Scientist: What surface does this nanobody cover on its target, the hydrogenase maturation factor HypA from Synechococcaceae? Both chains are numbered sequentially, with no antibody numbering scheme.

The target is: MHEVDMTKCLVLSMNEWRQQHSPALPVVERVHLQVGDFTCVEPDQLLFTWRLAVQNSWLDGAELAIEAVPLVGRCVRCQHTYSPSAETAYRSPCCDHPMEEIVSGRELRIRSVDYSLES

The starting nanobody is: EVQLVESGGRLVRTGGSLRLSCAASGSLDDNYAAGWFRQAPGKEREVVALIGGDGSNPWHADFVKGRFTISRDNAKNTVYLQMNSLKPEDTAVYYCAAYHKSLDKLYWGQGTQVTVSS

In silico complex, binder last:
Amino acid sequence: MHEVDMTKCLVLSMNEWRQQHSPALPVVERVHLQVGDFTCVEPDQLLFTWRLAVQNSWLDGAELAIEAVPLVGRCVRCQHTYSPSAETAYRSPCCDHPMEEIVSGRELRIRSVDYSLES
Amino acid sequence: EVQLVESGGRLVRTGGSLRLSCAASGSLDDNYAAGWFRQAPGKEREVVALIGGDGSNPWHADFVKGRFTISRDNAKNTVYLQMNSLKPEDTAVYYCAAYHKSLDKLYWGQGTQVTVSS
Repeated sequence: MHEVDMTKCLVLSMNEWRQQHSPALPVVERVHLQVGDFTCVEPDQLLFTWRLAVQNSWLDGAELAIEAVPLVGRCVRCQHTYSPSAETAYRSPCCDHPMEEIVSGRELRIRSVDYSLES
Repeated sequence: EVQLVESGGRLVRTGGSLRLSCAASGSLDDNYAAGWFRQAPGKEREVVALIGGDGSNPWHADFVKGRFTISRDNAKNTVYLQMNSLKPEDTAVYYCAAYHKSLDKLYWGQGTQVTVSS
């Protein structure tokens, strides 16, 4: 999924979020987005496409705050968690086992929204 | 803070090629992502191509993939759009944009007209 497509999905999610607050008219200040290290997302490009997509919309001025989520694996043989890296070919240090179970690092989701209500 | 000036837009025939340039009035260092956009009369502005600050992660919209190529030369503070196999549907004003990640600021050029005739 490319950053342009990810931004489209984020805007659609925010439109749904807005509807859940009807008839209130929220003004979004910041969207907190969790992005896993194992998603191949380039944060600078995602911020660029976000700023472009929200310009002159109901989200105009809303900031996208990206929280990186580290890649954490679990060894399926011994059940210990570890930090996979390219240096170790993503194998577990305990059992030298290929990475098969991922505990975190694939996230792409809105964690929270900072907003105010029009008075 | 930068000012962007596009150049290279002109009239070309279908199937022709054209190279657009976007010159920046300051250093386009790694803090700036860049892109090319276009707007035809009566249509919304659309993303044509994007590129990262170090020249990495080039992206092209499906309607230009295989025909257009974005690139940048940071030594010359310039972003390029190589346009091949031009079609009448490519007729539009083409805009350059840059985004500064630390400042969260978006900068636009004034546009250059590309017209593709039958």

Colleague: It covers a mostly helical patch, with the target's hydrophobic L47, F48 and L52 bordered by charged E42, D44 and R51, polar Q45 and the N-terminus. The nanobody's A33, L50, Y99 and L106 gather around target F48, while its K101 and D104 form salt bridges to target D44 and R51, respectively. All structures and outcomes here are computed predictions, untested by experiment.

Scientist: Each round alters the best nanobody so far, which we call the template. What does D30S + D104E do to the starting design?

Colleague: It is predicted to diminish binding sharply. In the template, D30 has no steady target contact, while D104 pairs with target R51. The variant cannot be placed reliably, so its contacts are unknown. A longer acid might spoil that pairing, but this round doesn't separate the substitutions.

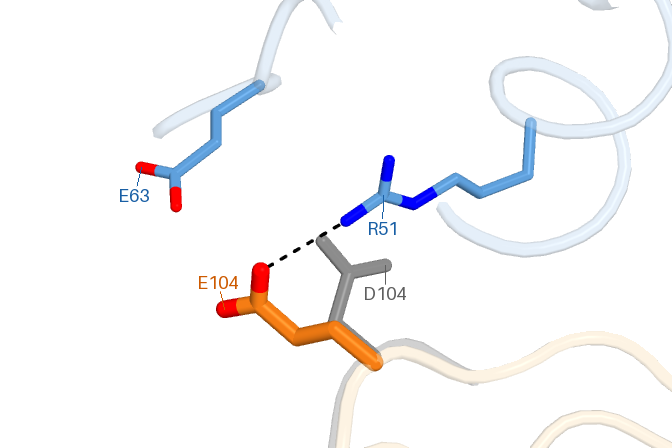
D104E near target R51 and E63, with the old side chain gray, the new one orange and target residues blue. In every panel, a dashed line is a polar contact in that particular model; the text goes by what most predictions agree on, which may be fewer bonds.

Scientist: What about G52S + W59D, in CDR2?

Colleague: That gives a better predicted binder, which becomes the template. Nanobody position 52 only grazes target Q45, before and after. W59 lies against target H2 and V4 and hydrogen-bonds to H2, whereas D59 rests on target M1, which nanobody L50 now reaches too. The new fit around M1 may outweigh placing an acid near target E3, though neither substitution can take sole credit.

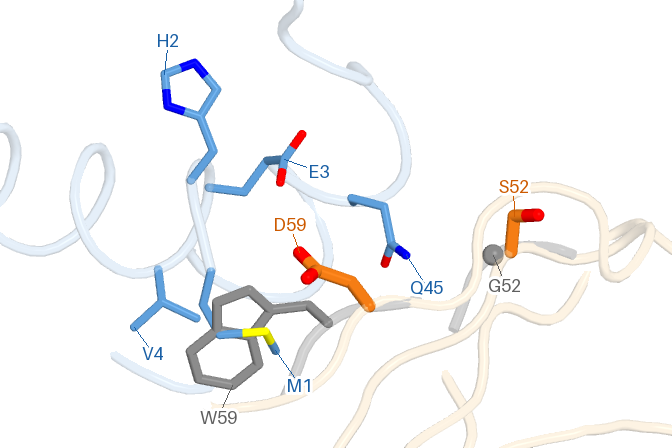
G52S + W59D with target M1, H2, E3, V4 and Q45.

Scientist: And A33V, in CDR1?

Colleague: It is predicted to boost binding and is carried forward. Alanine contacts target F48, while valine also reaches D44 and Q45. Target Q45 additionally gains a contact with nanobody L50 and a hydrogen bond from nanobody S52. The branched side chain probably fills spare room against the helix.

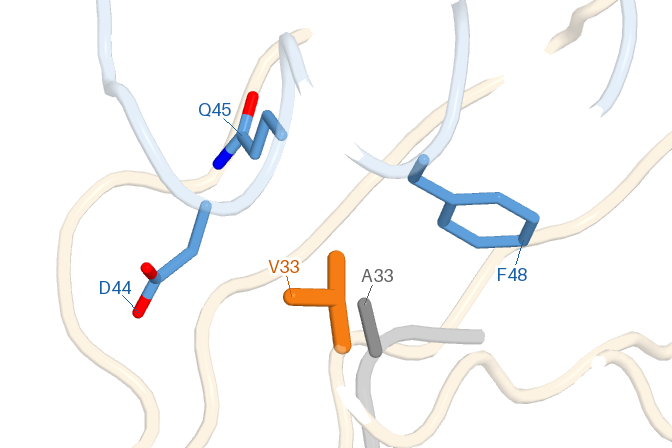
A33V with target D44, Q45 and F48.

Scientist: How does V33K + G35Y fare?

Colleague: It is a far poorer predicted binder, so the template stands. Nanobody V33 sits against target D44, Q45 and F48, and nanobody G35 just brushes F48. No dependable arrangement emerges for the variant. A long charged chain and a bulky ring could crowd that area, but either might be responsible.

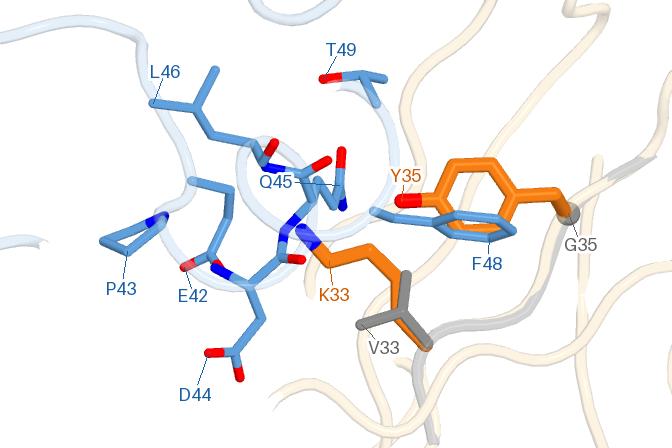
V33K + G35Y laid onto the earlier design's pose, with target residues including D44, Q45 and F48.

Scientist: What happens with S52Q + Y99I?

Colleague: Predicted binding is greatly diminished, and both are dropped. The template's S52 hydrogen-bonds to target E42 and Q45, and its Y99 spreads across target L47, F48 and R51. The variant's placement is uncertain, so I can only infer that glutamine is too long or that isoleucine cannot replace the broad ring.

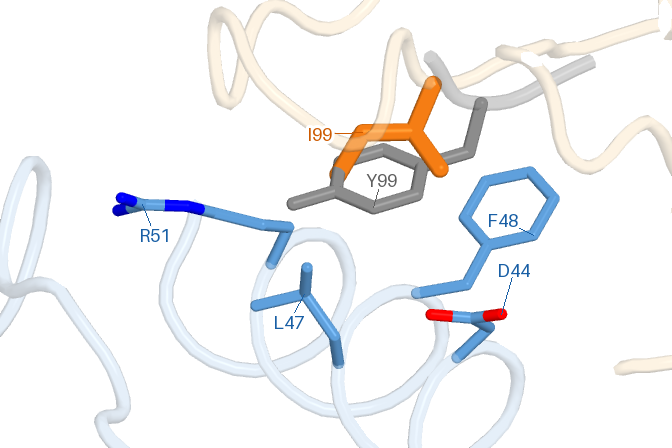
Y99I with target D44, L47, F48 and R51.

Scientist: And D59I + K101H?

Colleague: The pair makes a poorer predicted binder and isn't kept. Nanobody I59 retains target M1 and adds Q45, but H101 exchanges lysine's salt bridge to target D44 for contact with L47. Nanobody V33 and S52 also lose their links to target Q45, as does L106 to target R51. Histidine is shorter and mostly neutral, so the missing charge pair plausibly contributes.

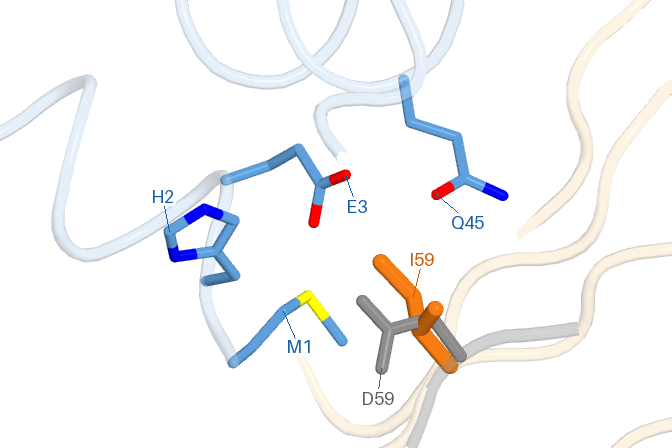
D59I with target M1, H2, E3 and Q45.

Scientist: What does V33L + D59W give?

Colleague: Predicted binding is about unchanged, and the template stays. Leucine touches the same target residues as valine, while tryptophan leaves target M1 for H2 and V4. Nanobody W108 gains a hydrogen bond to target Q55, but nanobody F37 loses target F48, and nanobody L50 and S52 lose their links to target Q45. The gains and losses may cancel.

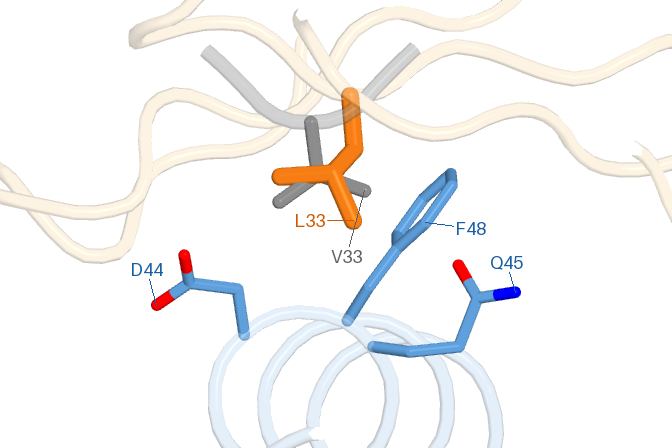
V33L with target D44, Q45 and F48.

Scientist: How about D104E by itself?

Colleague: Alone, it is predicted to diminish binding, so D104 stays. Aspartate bridges to target R51, whereas glutamate loses that bridge and lies against the negatively charged target E63. One extra methylene seems to turn attraction into repulsion, even though the charge is conserved.

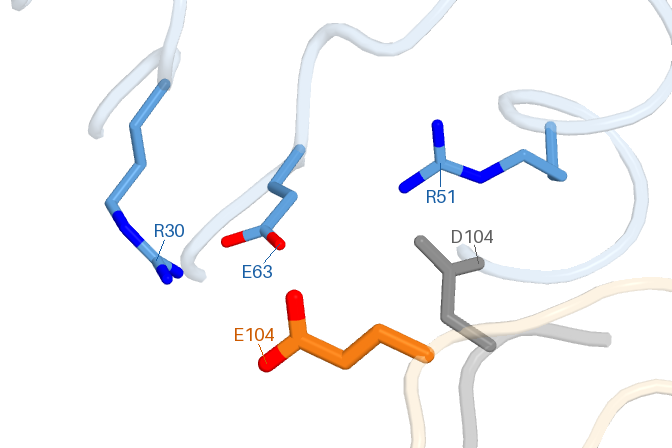
D104E with target R30, R51 and E63.

Scientist: And D59I by itself?

Colleague: That is a poorer predicted binder, so D59 stays. Isoleucine keeps the contact with target M1, adds target Q45 and removes the like charge beside target E3. All of that looks favorable, so the contacts don't explain the result.

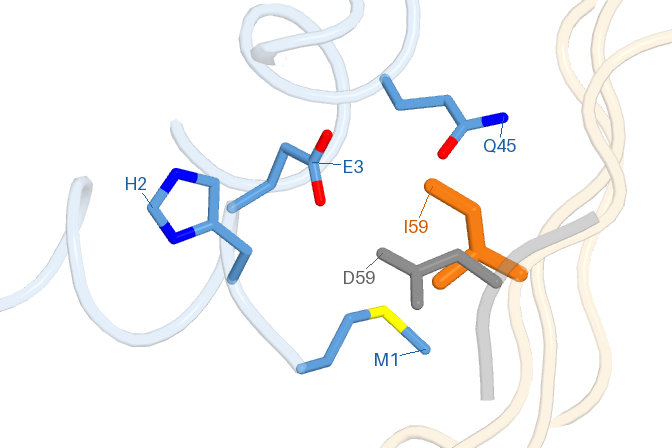
D59I with target M1, H2, E3 and Q45.

Scientist: What comes of V33Y + D59W?

Colleague: Binding is predicted to diminish, and neither is kept. Tyrosine retains valine's partners and adds a hydrogen bond to target E42. Nanobody W59 returns to target H2 and V4, with the same changes elsewhere as in V33L + D59W. Those variants differ only at position 33, so tyrosine suits it less than leucine here, perhaps because of its bulk.

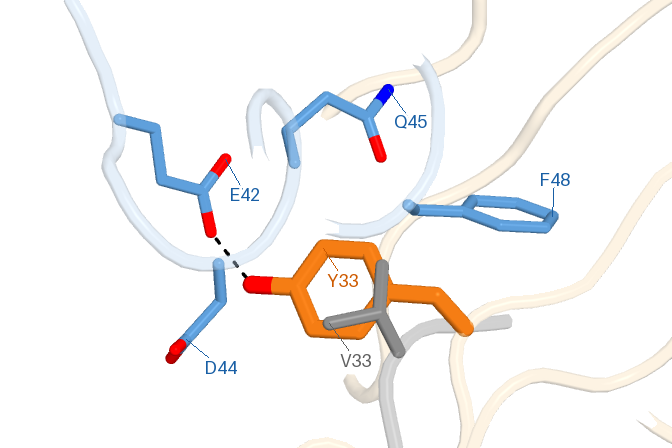
V33Y with target E42, D44, Q45 and F48.

Scientist: In CDR3, what about A97S + Y99K?

Colleague: The result is a much poorer predicted binder, and the template holds. Serine meets target F48 more fully than alanine does, and lysine touches target L47, F48 and R51, as tyrosine does. However, nanobody K101 loses its salt bridge to target D44. A positive charge among hydrophobic residues and beside an arginine is probably costly too, though Y99K isn't isolated.

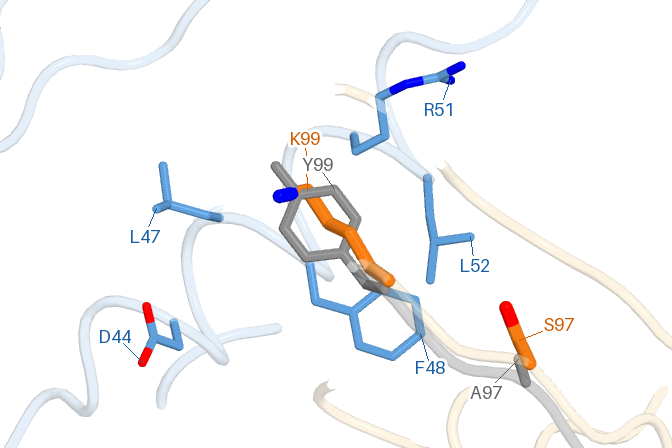
A97S + Y99K with target D44, L47, F48, R51 and L52.

Scientist: How does L50Y + N57K turn out?

Colleague: Together they are predicted to boost binding, and both enter the template. Tyrosine keeps leucine's contacts with target M1, Q45 and F48, adds T49 and hydrogen-bonds to E3. Lysine replaces asparagine's hydrogen bond to target E42 with a salt bridge, preserving the backbone hydrogen bond to Q45. On the nanobody, A97 takes over from F37 against target F48, W108 moves from target L52 to Q55, and S52 loses its bond to target Q45. Wider coverage and charge pairing may both help.

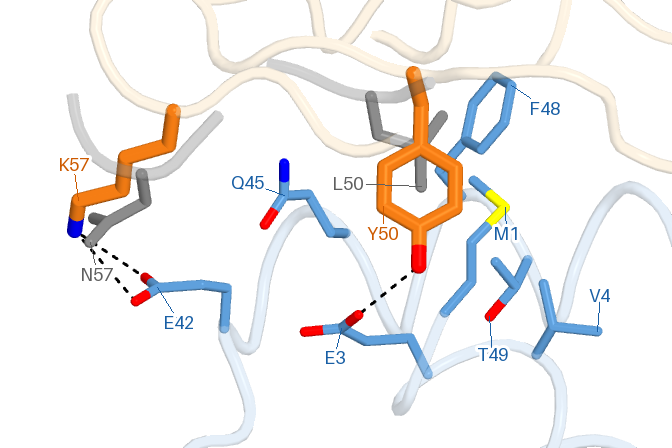
L50Y + N57K with target residues including M1, E3, E42, Q45, F48 and T49.

Scientist: And Y50S + I51Q?

Colleague: This is a poorer predicted binder, so it is set aside. Of tyrosine's target partners, serine keeps only F48. Nanobody I51 skims target Q45, Q51 has no lasting contact, and nanobody V33 loses Q45 as well. Serine is probably too short to span this surface, although I51Q may contribute.

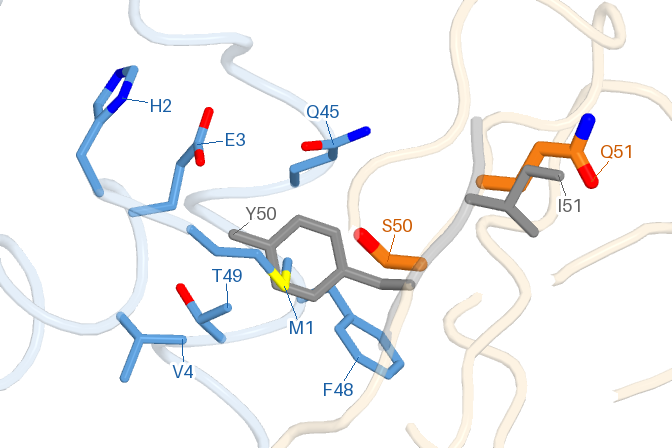
Y50S + I51Q with target residues including M1, E3, Q45, F48 and T49.

Scientist: What is the effect of V33N + K57N?

Colleague: It is predicted to diminish binding severely, leaving the template as it is. The template's V33 lies on target D44, Q45 and F48, and its K57 pairs with target E42, but the variant has no trustworthy placement. Earlier templates tolerate N57, so I suspect the polar asparagine beside target F48, without proof.

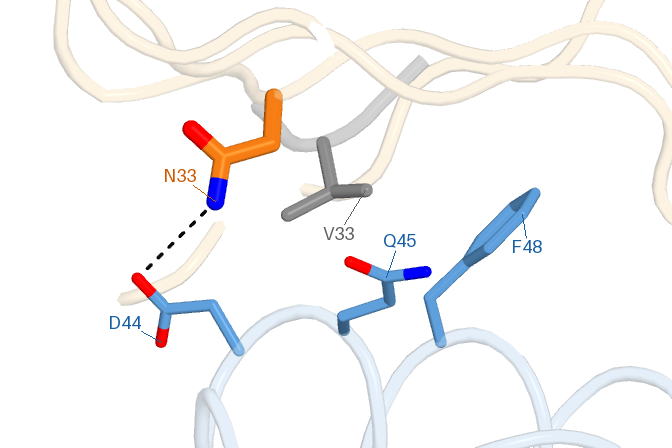
V33N with target D44, Q45 and F48.

Scientist: What about Y50L + D59W, which restores two starting residues?

Colleague: That makes a far poorer predicted binder and isn't adopted. Leucine holds only target F48, giving up tyrosine's wider reach and its hydrogen bond to target E3. Tryptophan again engages target H2 and V4. Nanobody F37 regains target F48, and nanobody W108 returns from target Q55 to L52. Yet nanobody positions 47, 50 and 59 all lose target M1, which may account for part of the drop.

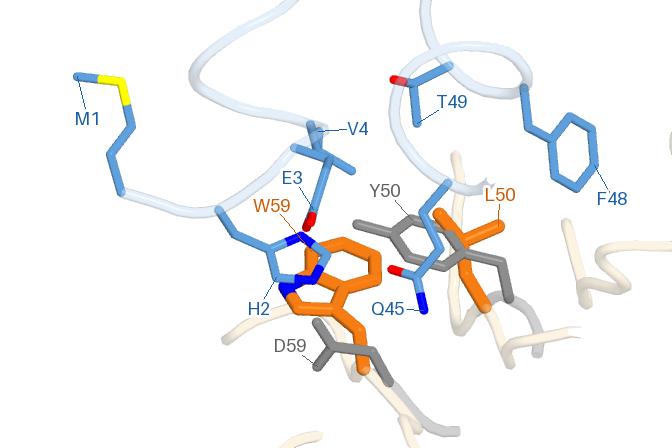
Y50L + D59W with target residues including M1, H2, E3, V4 and F48.

Scientist: And A34F + D104Q?

Colleague: Predicted binding is strongly diminished, so neither carries forward. Nanobody A34 lightly touches target F48, while F34 makes no consistent contact. Glutamine trades aspartate's salt bridge to target R51 for a backbone hydrogen bond, touches target E63 and bonds to the backbone of target L64. Nanobody V33 and D59 lose target Q45 and M1, respectively. The lost charge pair could matter, or phenylalanine could distort the nanobody.

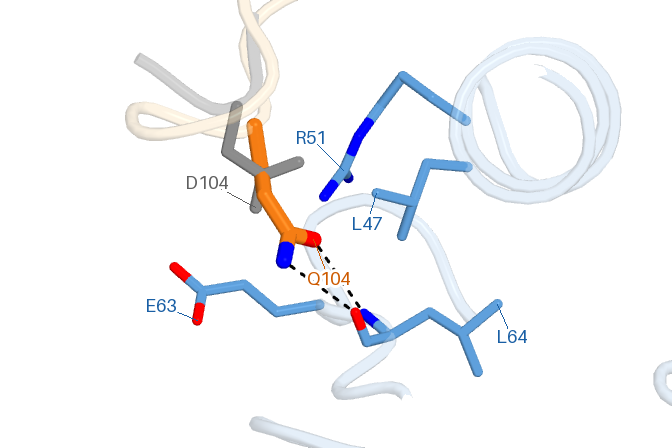
D104Q with target L47, R51, E63 and L64.

Scientist: How does V33F + D59M do?

Colleague: It is a much poorer predicted binder and isn't kept. Phenylalanine meets target D44, Q45 and F48, like valine, and methionine meets target M1, like aspartate. Nanobody F37 replaces A97 against target F48, and nanobody W108 regains target L52. Crowding by the ring is possible, but such similar contacts don't explain so large a drop.

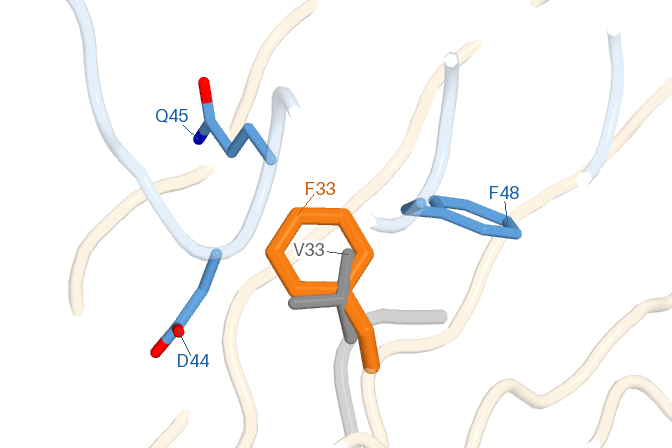
V33F with target D44, Q45 and F48.

Scientist: Which design is best overall?

Colleague: The one carrying A33V + L50Y + G52S + N57K + W59D. It is a far better predicted binder than the start, with moderate confidence in its modelled interface.

Its sequence is: EVQLVESGGRLVRTGGSLRLSCAASGSLDDNYVAGWFRQAPGKEREVVAYISGDGSKPDHADFVKGRFTISRDNAKNTVYLQMNSLKPEDTAVYYCAAYHKSLDKLYWGQGTQVTVSS

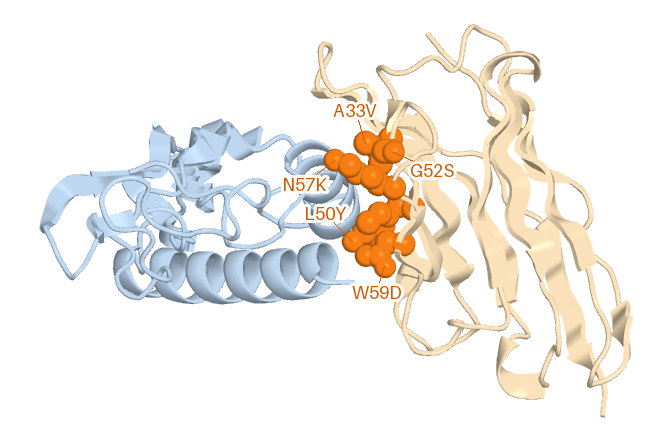
The whole final complex, with the target pale blue, the nanobody pale orange and side chains that differ from the start as orange spheres.

Scientist: So what does this target want from a binder?

Colleague: The predictions favor a snug hydrophobic cover over target F48. On the nanobody, that means a modest aliphatic residue such as valine at 33 and tyrosines at 50 and 99, alongside L106, with Y50 also reaching target M1 and E3. Around the edge, they favor matched charges: nanobody K57 with target E42, K101 with target D44 and the short D104 with target R51. Aspartate is preferred to isoleucine at nanobody position 59, for unclear reasons.

They disfavor a longer acid at nanobody position 104. Less certainly, because the evidence comes from paired substitutions, they also disfavor aromatic, polar or charged residues at 33, bulk at 34 or 35, removing either of those tyrosines, and neutralizing the nanobody's salt-bridging residues.